Designing a nanobody against a DUF4873 domain-containing protein

The target is a DUF4873 domain-containing protein from Mycobacteriales.

Target sequence: MSTPADDAHFHDDPHEESDYIGPATIIVRGTEIEVDVELRGYREPIDGIFRWIGRAQPNAELAEIVGDLQRMPAVIRTPHSSREGHVGDVDFWGRYRVIGKSTPPFKVATELADVEAAE

Starting nanobody, numbered sequentially along the chain: DVQLVESGGGLVQAGGSLGLSCAASGTDIRDYLVGWYRQAPGKQREMVATSNIVGRTLYADSAKGRFTISRDNAKNTVYLQMNSLKPEDTAVYYCNYDRVLGGGRSLDYWGQGTQVTVSS

The predicted pose of the binder on its target:
Amino acid sequence: MSTPADDAHFHDDPHEESDYIGPATIIVRGTEIEVDVELRGYREPIDGIFRWIGRAQPNAELAEIVGDLQRMPAVIRTPHSSREGHVGDVDFWGRYRVIGKSTPPFKVATELADVEAAE
Amino acid sequence: DVQLVESGGGLVQAGGSLGLSCAASGTDIRDYLVGWYRQAPGKQREMVATSNIVGRTLYADSAKGRFTISRDNAKNTVYLQMNSLKPEDTAVYYCNYDRVLGGGRSLDYWGQGTQVTVSS
């Protein structure tokens, strides 16, 4: 019960440990679409690049534009900031994957903005 | 409040056809994964057909080639056209609207069901 390793493993669920859950505007092909998102950031161990990933909740306007594409350029705007990324790979429930690199469009608990990739 | 009302069930002879519909009120089906499920006496409810928000459909093996799911977002209605019916299609058919909200939450609505009976 009191072991640190047990507590750490309990918190490894990436879906339940989102860094941002809330409204966003996804801009695709010049169209602004208001949708809720869940986003999480992490530093990729292999290349050291900070990445952010998540899902946009089901939204028919987004689906009409993105369709079945694996990857479409997008701007992800939250109340915190706007960042370029991509959307695609819709799942069974109609959620689009949202991905990006370097500075995320949300705040993280520590100085995440200071870990931008060298390139 | 969200309500789903199935209709179109009934008694039909083997080889016949039947069209089911499921009208929704209190919500907009555009953002939902929609589907038809069925349950025969003594069996578990099973998926028959689904249609997601990008128009992809999925059919159970038992339904492929015979059944067609469609949706009309303007009428807030989902349909199941059933052709070449067999006695083993006899079941209560339920429509389902399912939407993920995030944070581990979802909306999952079911109709009360409509009986389909296929006589030999």
């Amino acid at each position: 019960m009191s072991t640190p390793a047990d507590d750490a493993h309990f918190h490894d669920d990436p879906h339940e440990e989102s860094d941002y859950i809330g409204p966003a505007t996804i801009i695709v092909r010049g169209t602004e679409i208001e949708v809720d998102v869940e986003l999480r950031g992490y530093r990729e161990p292999i290349d050291g690049i900070f990445r952010w990933i998540g899902r946009a909740q089901p939204n028919a306007e987004l689906a009409e534009i993105v369709g079945d594409l694996q990857r479409m350029p997008a701007v992800i705007r939250t109340p915190h900031s706007s960042r370029e990324g991509h959307v695609g790979d819709v799942d069974f429930w109609g959620r689009y994957r949202v991905i990006g690199k370097s500075t995320p469009p949300f705040k993280v608990a520590t100085e995440l903005a200071d870990v931008e990739a060298a390139e | 409040d969200v309500q789903l009302v199935e209709s179109g069930g009934g008694l039909v002879q083997a080889g016949g056809s039947l069209g089911l519909s499921c009208a929704a009120s209190g919500t907009d089906i555009r953002d939902y994964l929609v589907g038809w499920y069925r349950q025969a006496p003594g069996k578990q409810r099973e998926m028959v057909a689904t249609s997601n928000i990008v128009g992809r459909t999925l059919y159970a093996d038992s339904a492929k080639g015979r059944f067609t799911i469609s949706r009309d977002n303007a009428k807030n209605t989902v349909y199941l056209q059933m052709n070449s019916l067999k006695p083993e299609d006899t079941a209560v058919y339920y429509c389902n609207y399912d939407r993920v909200l995030g944070g581990g939450r979802s909306l999952d609505y079911w109709g009360q069901g409509t009986q389909v009976t296929v006589s030999s």

All structures and effects on binding described here are computed, not measured.

Candidate 1. Replacing V54→T in the nanobody's CDR2, along with V100→L and G103→Y in CDR3, is predicted to weaken binding. Neither the starting design nor this candidate can be placed reliably on the target, so no contacts explain the difference. The starting design remains the parent, the best design so far.

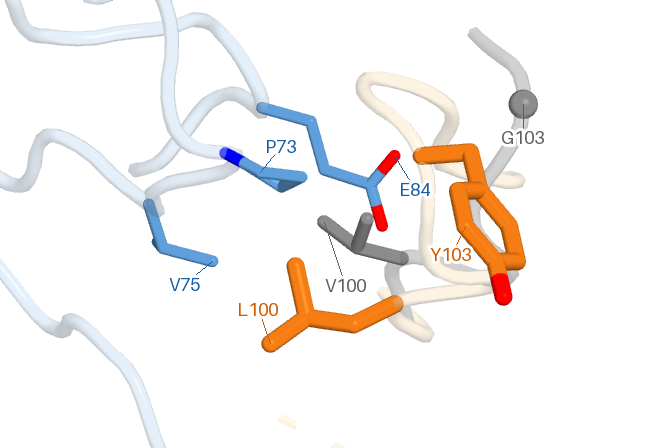
V100→L and G103→Y with target P73, V75 and E84, the parent overlaid on the candidate's pose; old side chains are gray, new ones orange and target residues blue. Here and below, any dashes link polar atoms that lie close in one sampled model; the description keeps to bonds found in a majority of the models.

Candidate 2. L33→P in CDR1 and G103→A in CDR3 are also expected to weaken binding. Both restrict backbone freedom, but the binding position remains uncertain and the cause cannot be traced. The parent is kept.

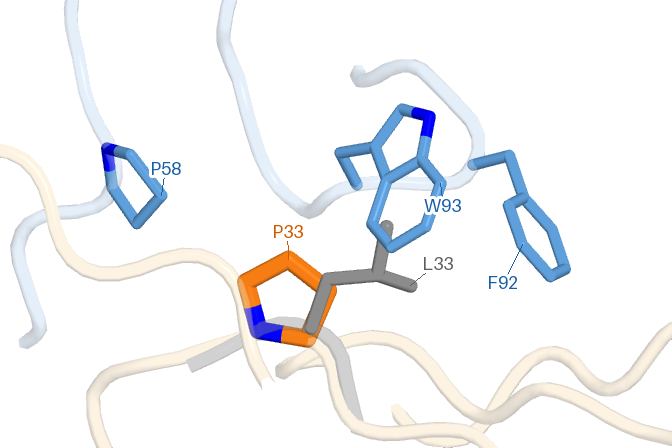
L33→P with target P58, F92 and W93, the parent overlaid on the candidate's pose.

Candidate 3. With D31→W in CDR1, V54→G in CDR2 and G102→R in CDR3, predicted binding weakens. Adding a large aromatic ring and a positive charge produces no definite interface, and the replacements are dropped.

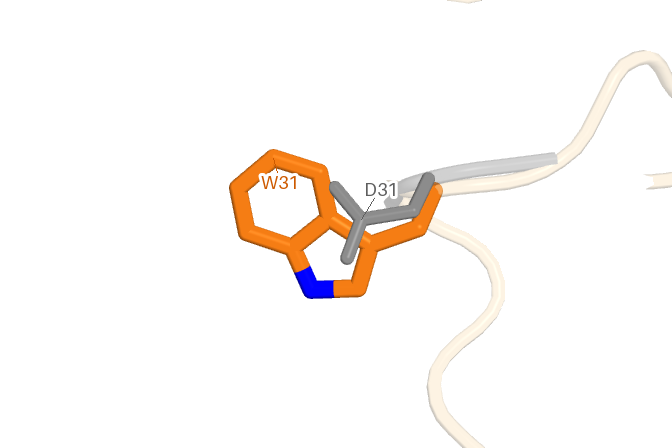
D31→W, the parent overlaid on the candidate's pose, with no target residue near enough to draw.

Candidate 4. The pair N52→S in CDR2 and V100→T in CDR3 is predicted to weaken binding. Each introduces a small hydroxyl-bearing side chain, but there is still no dependable pose to interpret. The parent stands.

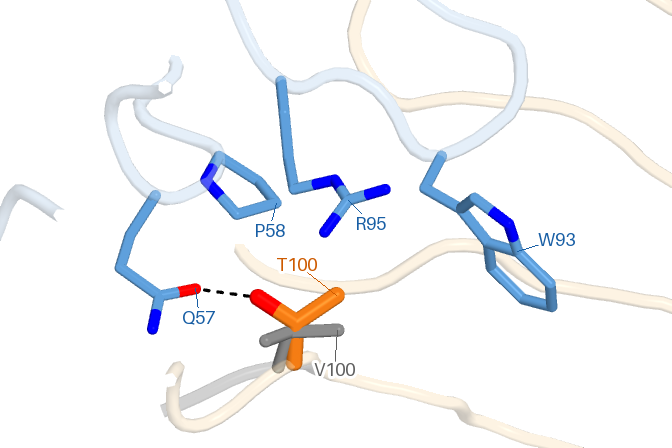
V100→T with target Q57, P58, W93 and R95, the parent overlaid on the candidate's pose.

Candidate 5. Combining D31→N in CDR1 with D98→Y and G102→L in CDR3 is predicted to strengthen binding greatly. A defined interface now appears. Binder N31 hydrogen-bonds to the backbone of target A60, while binder Y98 bonds to the backbone of target F10 and lies against W93. Binder L102 rests on target I21, D36, V37 and E38. Removing negative charges may help against this acidic target, and tyrosine and leucine supply nonpolar surface to bury, though their separate contributions are unknown. This candidate becomes the parent.

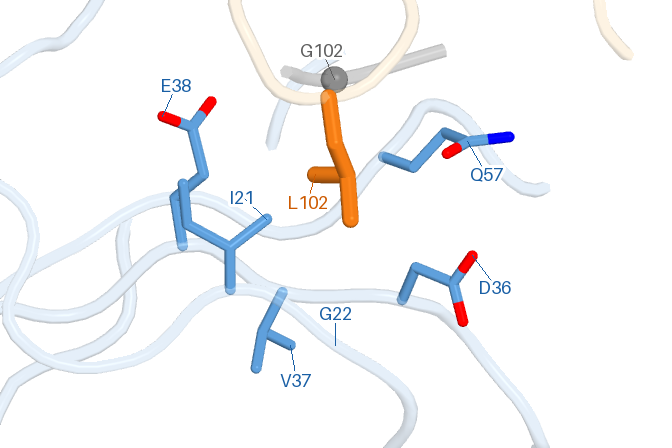
G102→L with target I21, D36, V37 and E38, the parent overlaid on the candidate's pose.

Candidate 6. T50→W and R56→Y in CDR2, together with L102→Y, sharply weaken predicted binding. In the parent, binder T50 touches target F92, binder R56 forms a salt bridge with target D68, and binder L102 covers the target strands around I21. The candidate has no reliable pose. Crowding by the rings or loss of the charge pair could be responsible, and the parent is retained.

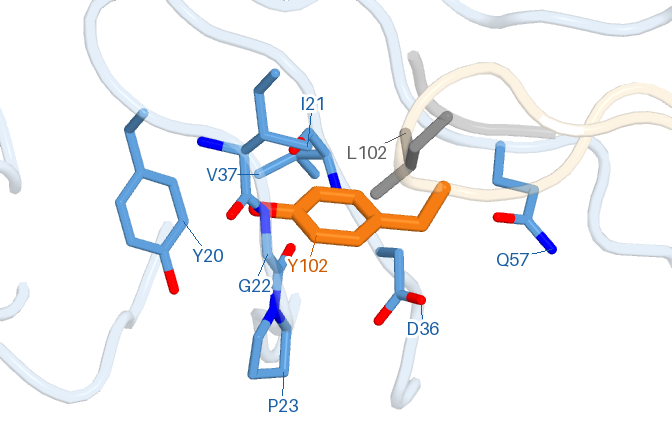
L102→Y with target I21, D36 and V37, the candidate overlaid on the parent's pose.

Candidate 7. R30→Y, N52→L and L101→Y, one in each CDR, are predicted to weaken binding greatly. The parent's R30 leans on target A60, its N52 hydrogen-bonds to the backbone of target F92, and its L101 only grazes target Q57. A leucine side chain cannot make the asparagine's bond, which may be why the pose becomes uncertain. None is kept.

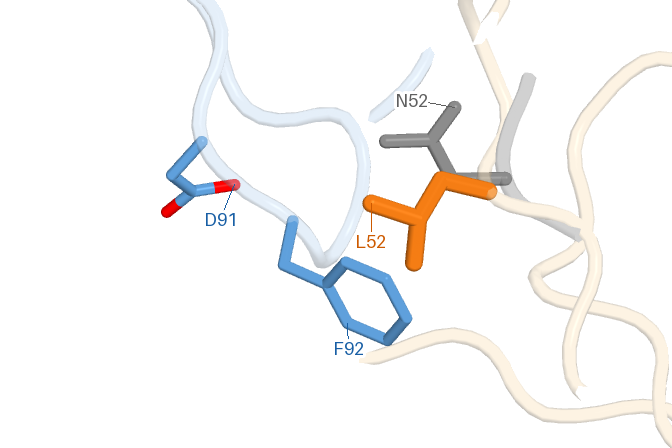
N52→L with target D91 and F92, the candidate overlaid on the parent's pose.

Candidate 8. Binding is expected to weaken severely with I53→Y in CDR2 and R99→Q and L101→I in CDR3. The parent's I53 nestles among target P58, A63 and G94, where tyrosine may be too large. Its R99 runs along target Q57 and P58 and bonds to the latter's backbone, while its L101 is peripheral. No clear interface survives, and the parent stays.

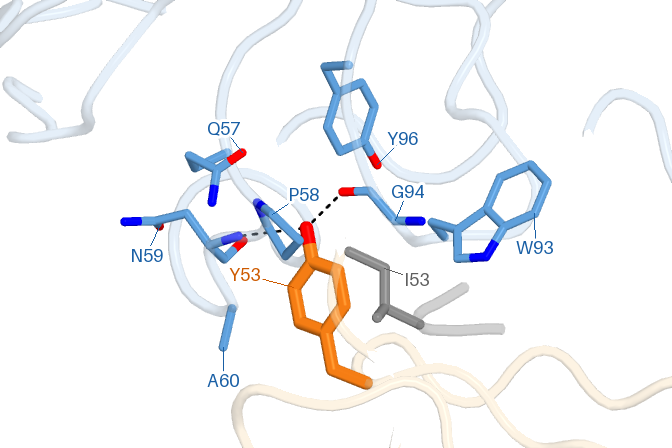
I53→Y with target P58, N59, A60 and G94.

Candidate 9. V54→G and R56→Q in CDR2, with D108→K in CDR3, cause a large weakening of predicted binding. Binder position 54 loses its contact with target G67 and V90, and position 56 its salt bridge to target D68. As the pose shifts, binder K108 meets target A8 and the backbone of D7, whereas the aspartate touched target A5. These new contacts apparently fail to repay the CDR2 losses, and the candidate is discarded.

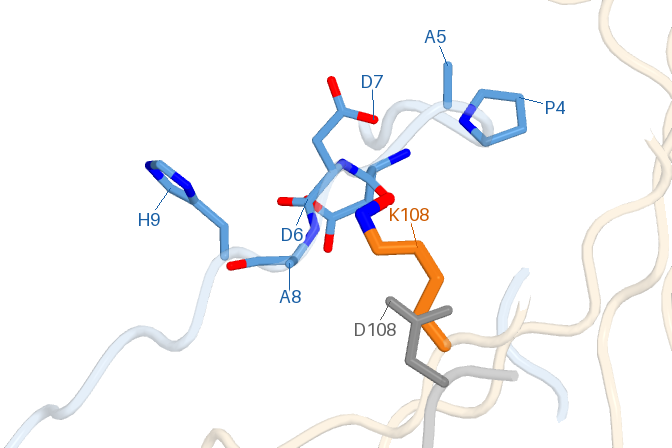
D108→K with target A5, D7 and A8.

Candidate 10. Together, R56→Q and L102→G are predicted to weaken binding. Binder Q56 lies against target F92 instead of pairing with D68. Binder G102, lacking a side chain, gives up the patch around target I21 and merely brushes E38 and Q57. The nanobody shifts, and its R99 no longer rests on target P58. Either replacement could account for the decline, so both are dropped.

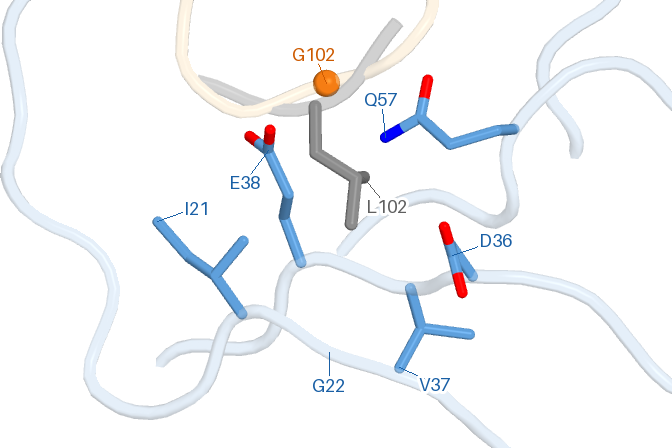
L102→G with target I21, D36, V37, E38 and Q57.

Candidate 11. Introducing I53→T, L58→I and Y98→G greatly weakens computed binding. The parent's I53 fits beside target P58, its L58 in CDR2 touches target F92, and its Y98 meets target W93 and the F10 backbone. Threonine is smaller and more polar than isoleucine, and glycine removes the ring entirely, so lost packing plausibly explains the uncertain pose. The parent is unchanged.

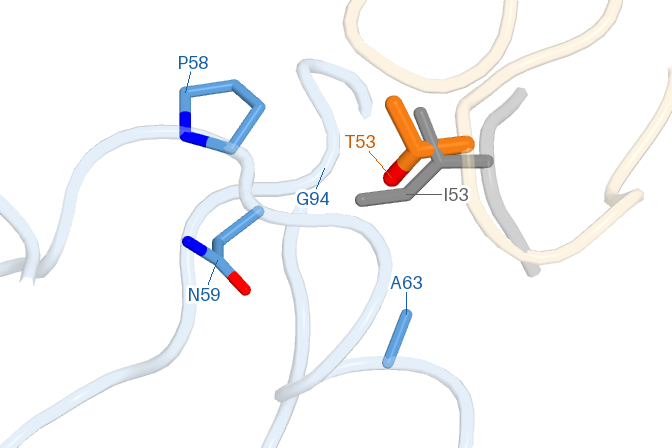
I53→T with target P58, N59, A63 and G94.

Candidate 12. L58→K in CDR2 and V100→P in CDR3 are predicted to strengthen binding. Binder K58 keeps the contact with target F92, which lysine's hydrocarbon stem can support. Binder P100 retains valine's contacts with target W93 and R95 and adds P58. Elsewhere, binder L33 gains target W93, and framework residue Y37 reaches target S2 and P4. Proline may hold CDR3 in a suitable shape, although lysine's charge could also help. This is the new parent.

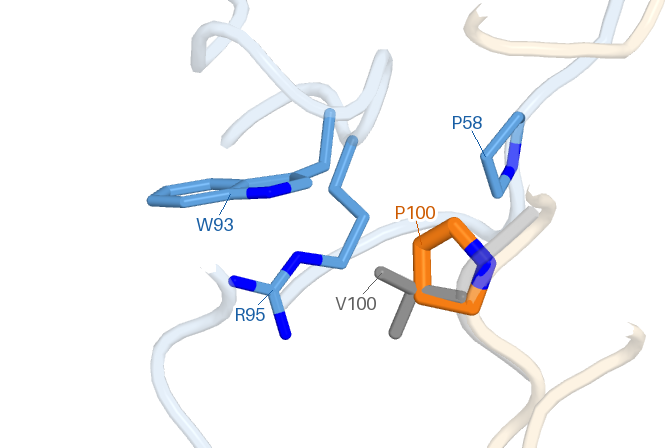
V100→P with target P58, W93 and R95.

Candidate 13. For L33→R, N52→G and L102→Y, the prediction is much weaker binding. Arginine brings a charge to where binder L33 meets the rings of target F92 and W93. Glycine removes the amide that bonds binder N52 to the target F92 backbone, and tyrosine enlarges binder L102 beside target I21, D36 and V37. Any of these could explain the loss of a dependable pose, and none is carried forward.

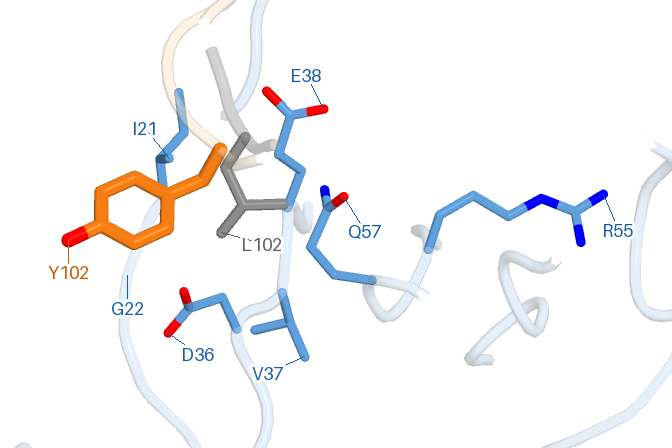
L102→Y with target I21, D36, V37 and E38.

Candidate 14. N52→W, K58→V and R99→F are expected to weaken binding greatly. Binder W52 touches target D91 and F92 without the backbone hydrogen bond, and binder V58 loses its hold on target F92. Binder F99 still lies along target Q57 and P58 but lacks arginine's bonds to them. The pose shifts, adding contacts with target Q57 and N59 while binder Y37 and T50 lose theirs. The lost hydrogen bonds probably matter, and the parent is kept.

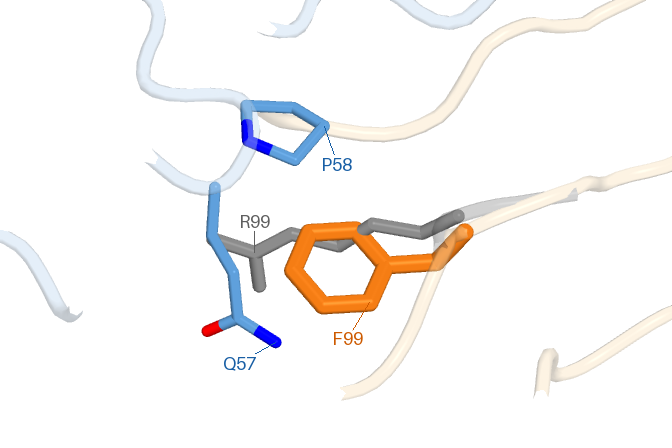
R99→F with target Q57 and P58.

Candidate 15. Predicted binding weakens sharply with L33→Y, N96→F and D108→W. Binder Y33 preserves the contacts with target F92 and W93, but binder F96, at the base of CDR3, loses target P4. Binder W108 spreads over target T3, P4, A5 and H9, where aspartate only skimmed P4. Binder T50 and R56 meanwhile lose target F92, suggesting that the added bulk disturbs the central fit despite gains elsewhere. The candidate is set aside.

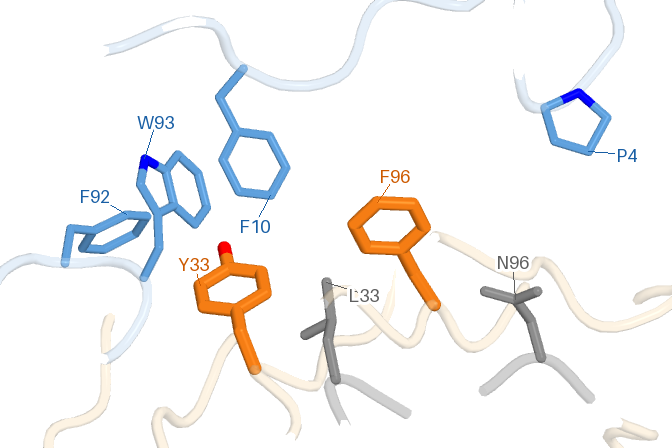
L33→Y and N96→F with target P4, F10, F92 and W93.

Candidate 16. The replacements L33→V, R56→F and T57→R are predicted to weaken binding. Binder V33 still meets target F92 and W93. Binder F56 touches target D68 and F92 but cannot form arginine's salt bridge, a possible cause of the decline. Binder R57 makes no lasting contact, whereas threonine grazed target F92. Although binder V54 gains target A63, the parent is retained.

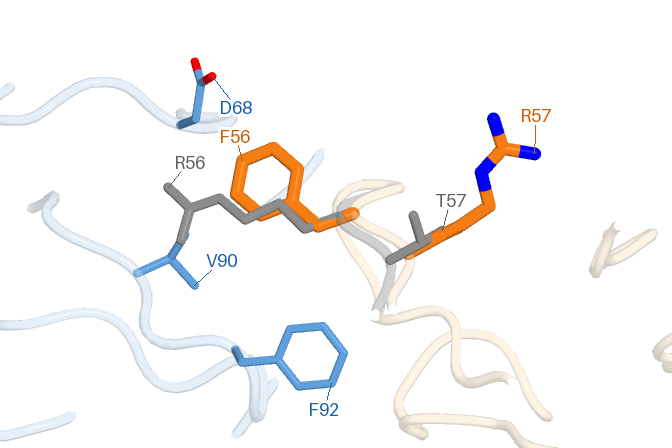
R56→F and T57→R with target D68, V90 and F92.

Candidate 17. T50→A and G55→N in CDR2, with R99→Y in CDR3, strengthen predicted binding. Binder A50 still touches target F92, and position 55 has no stable contact before or after. Binder Y99 loses the hydrogen bond to target Q57 but keeps the packing along Q57 and P58 and the bond to the P58 backbone, which F99 lacked. Binder I53 gains target N59 and A60, and binder L102 gains target Q57, while framework Y37 and W110 lose target S2 and T3, respectively. The loops may sit more snugly, though no single replacement can be credited. This candidate becomes the parent.

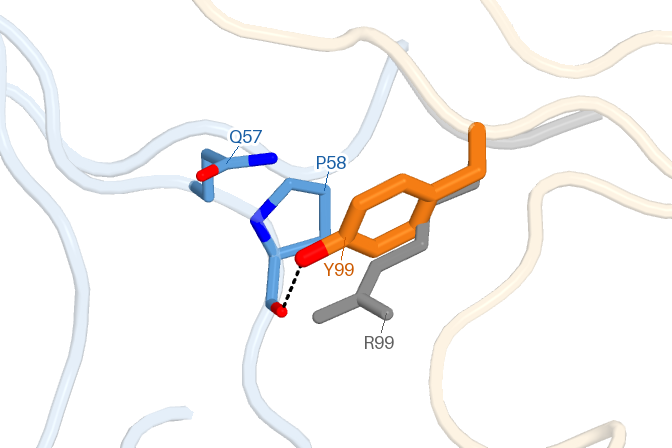
R99→Y with target Q57 and P58.

Candidate 18. With R56→Y, K58→R and Y99→S, binding is predicted to weaken. In this parent, binder R56 rests on target F92 without the earlier salt bridge; tyrosine instead touches and hydrogen-bonds to target D68. Binder R58 keeps target F92. Binder S99, however, scarcely reaches target P58 and loses the backbone bond, and binder I53 loses target N59 and A60. Serine may be too short for this surface. The parent stays.

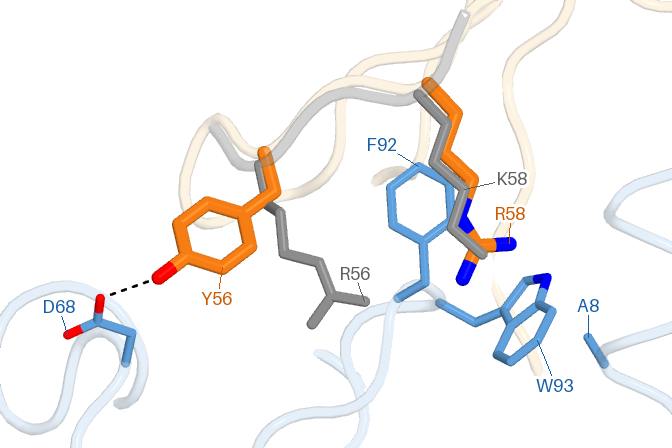
R56→Y and K58→R with target D68, F92 and W93.

Candidate 19. N52→K, Y98→M and L101→Y are predicted to weaken binding greatly. They remove the amide bonded to the target F92 backbone, exchange the ring lying against target A5 and W93 for a flexible chain, and enlarge a residue that only skims target Q57. The pose becomes too uncertain to show which matters most, and all are rejected.

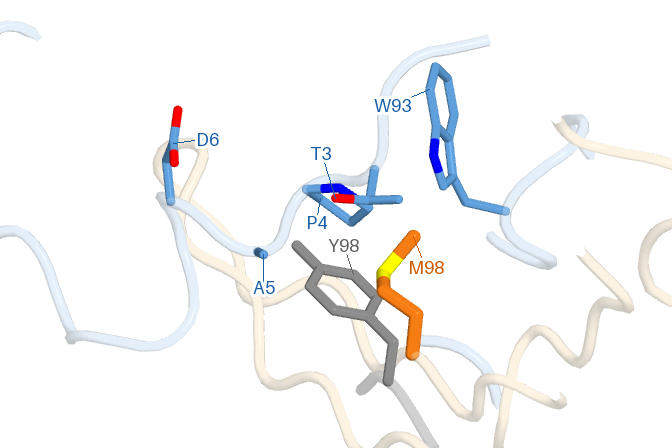
Y98→M with target P4, A5 and W93.

The best design is candidate 17, which carries D31→N, T50→A, G55→N, L58→K, D98→Y, R99→Y, V100→P and G102→L. Its interface is modelled with confidence, and it is predicted to bind far more strongly than the starting design.

Final sequence: DVQLVESGGGLVQAGGSLGLSCAASGTDIRNYLVGWYRQAPGKQREMVAASNIVNRTKYADSAKGRFTISRDNAKNTVYLQMNSLKPEDTAVYYCNYYYPLLGGRSLDYWGQGTQVTVSS

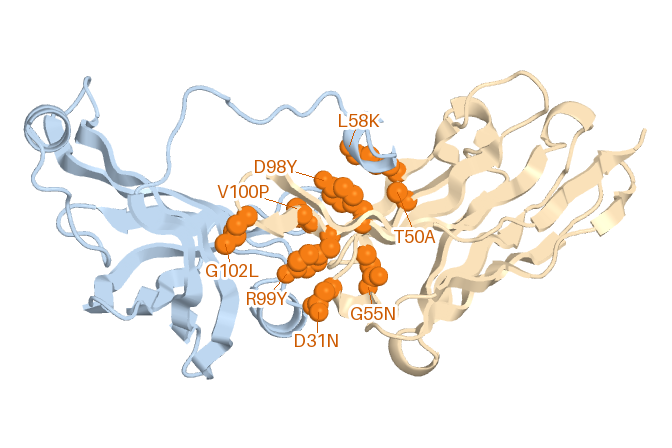
The final complex, with the target pale blue, the nanobody pale orange and side chains that differ from the start as orange spheres.

The predictions favor a binder that surrounds the target's F92 and W93 loop and grips the stretch from Q57 to A60. At the aromatic loop, they favor leucine at binder position 33, a small residue at 50, asparagine at 52 to bond to the backbone, long side chains at 56 and 58, tyrosine at 98 and proline at 100. Along the second stretch, they favor asparagine at binder position 31, isoleucine at 53, and a side chain at 99 that can both pack and reach the target P58 backbone, as tyrosine and arginine do. Binder V54 extends the interface to target G67, D68 and V90, and binder L102 to the strands bearing target I21 and D36 to E38.

Because replacements come in groups, these preferences are inferences. The predictions disfavor candidates that give up binder N52 or R56, remove the side chain at 54, 98 or 102, or place aromatic rings at 50, 53, 101 or 102. Extra contacts with the target's N-terminal segment do not appear to compensate for losses around F92 or D68.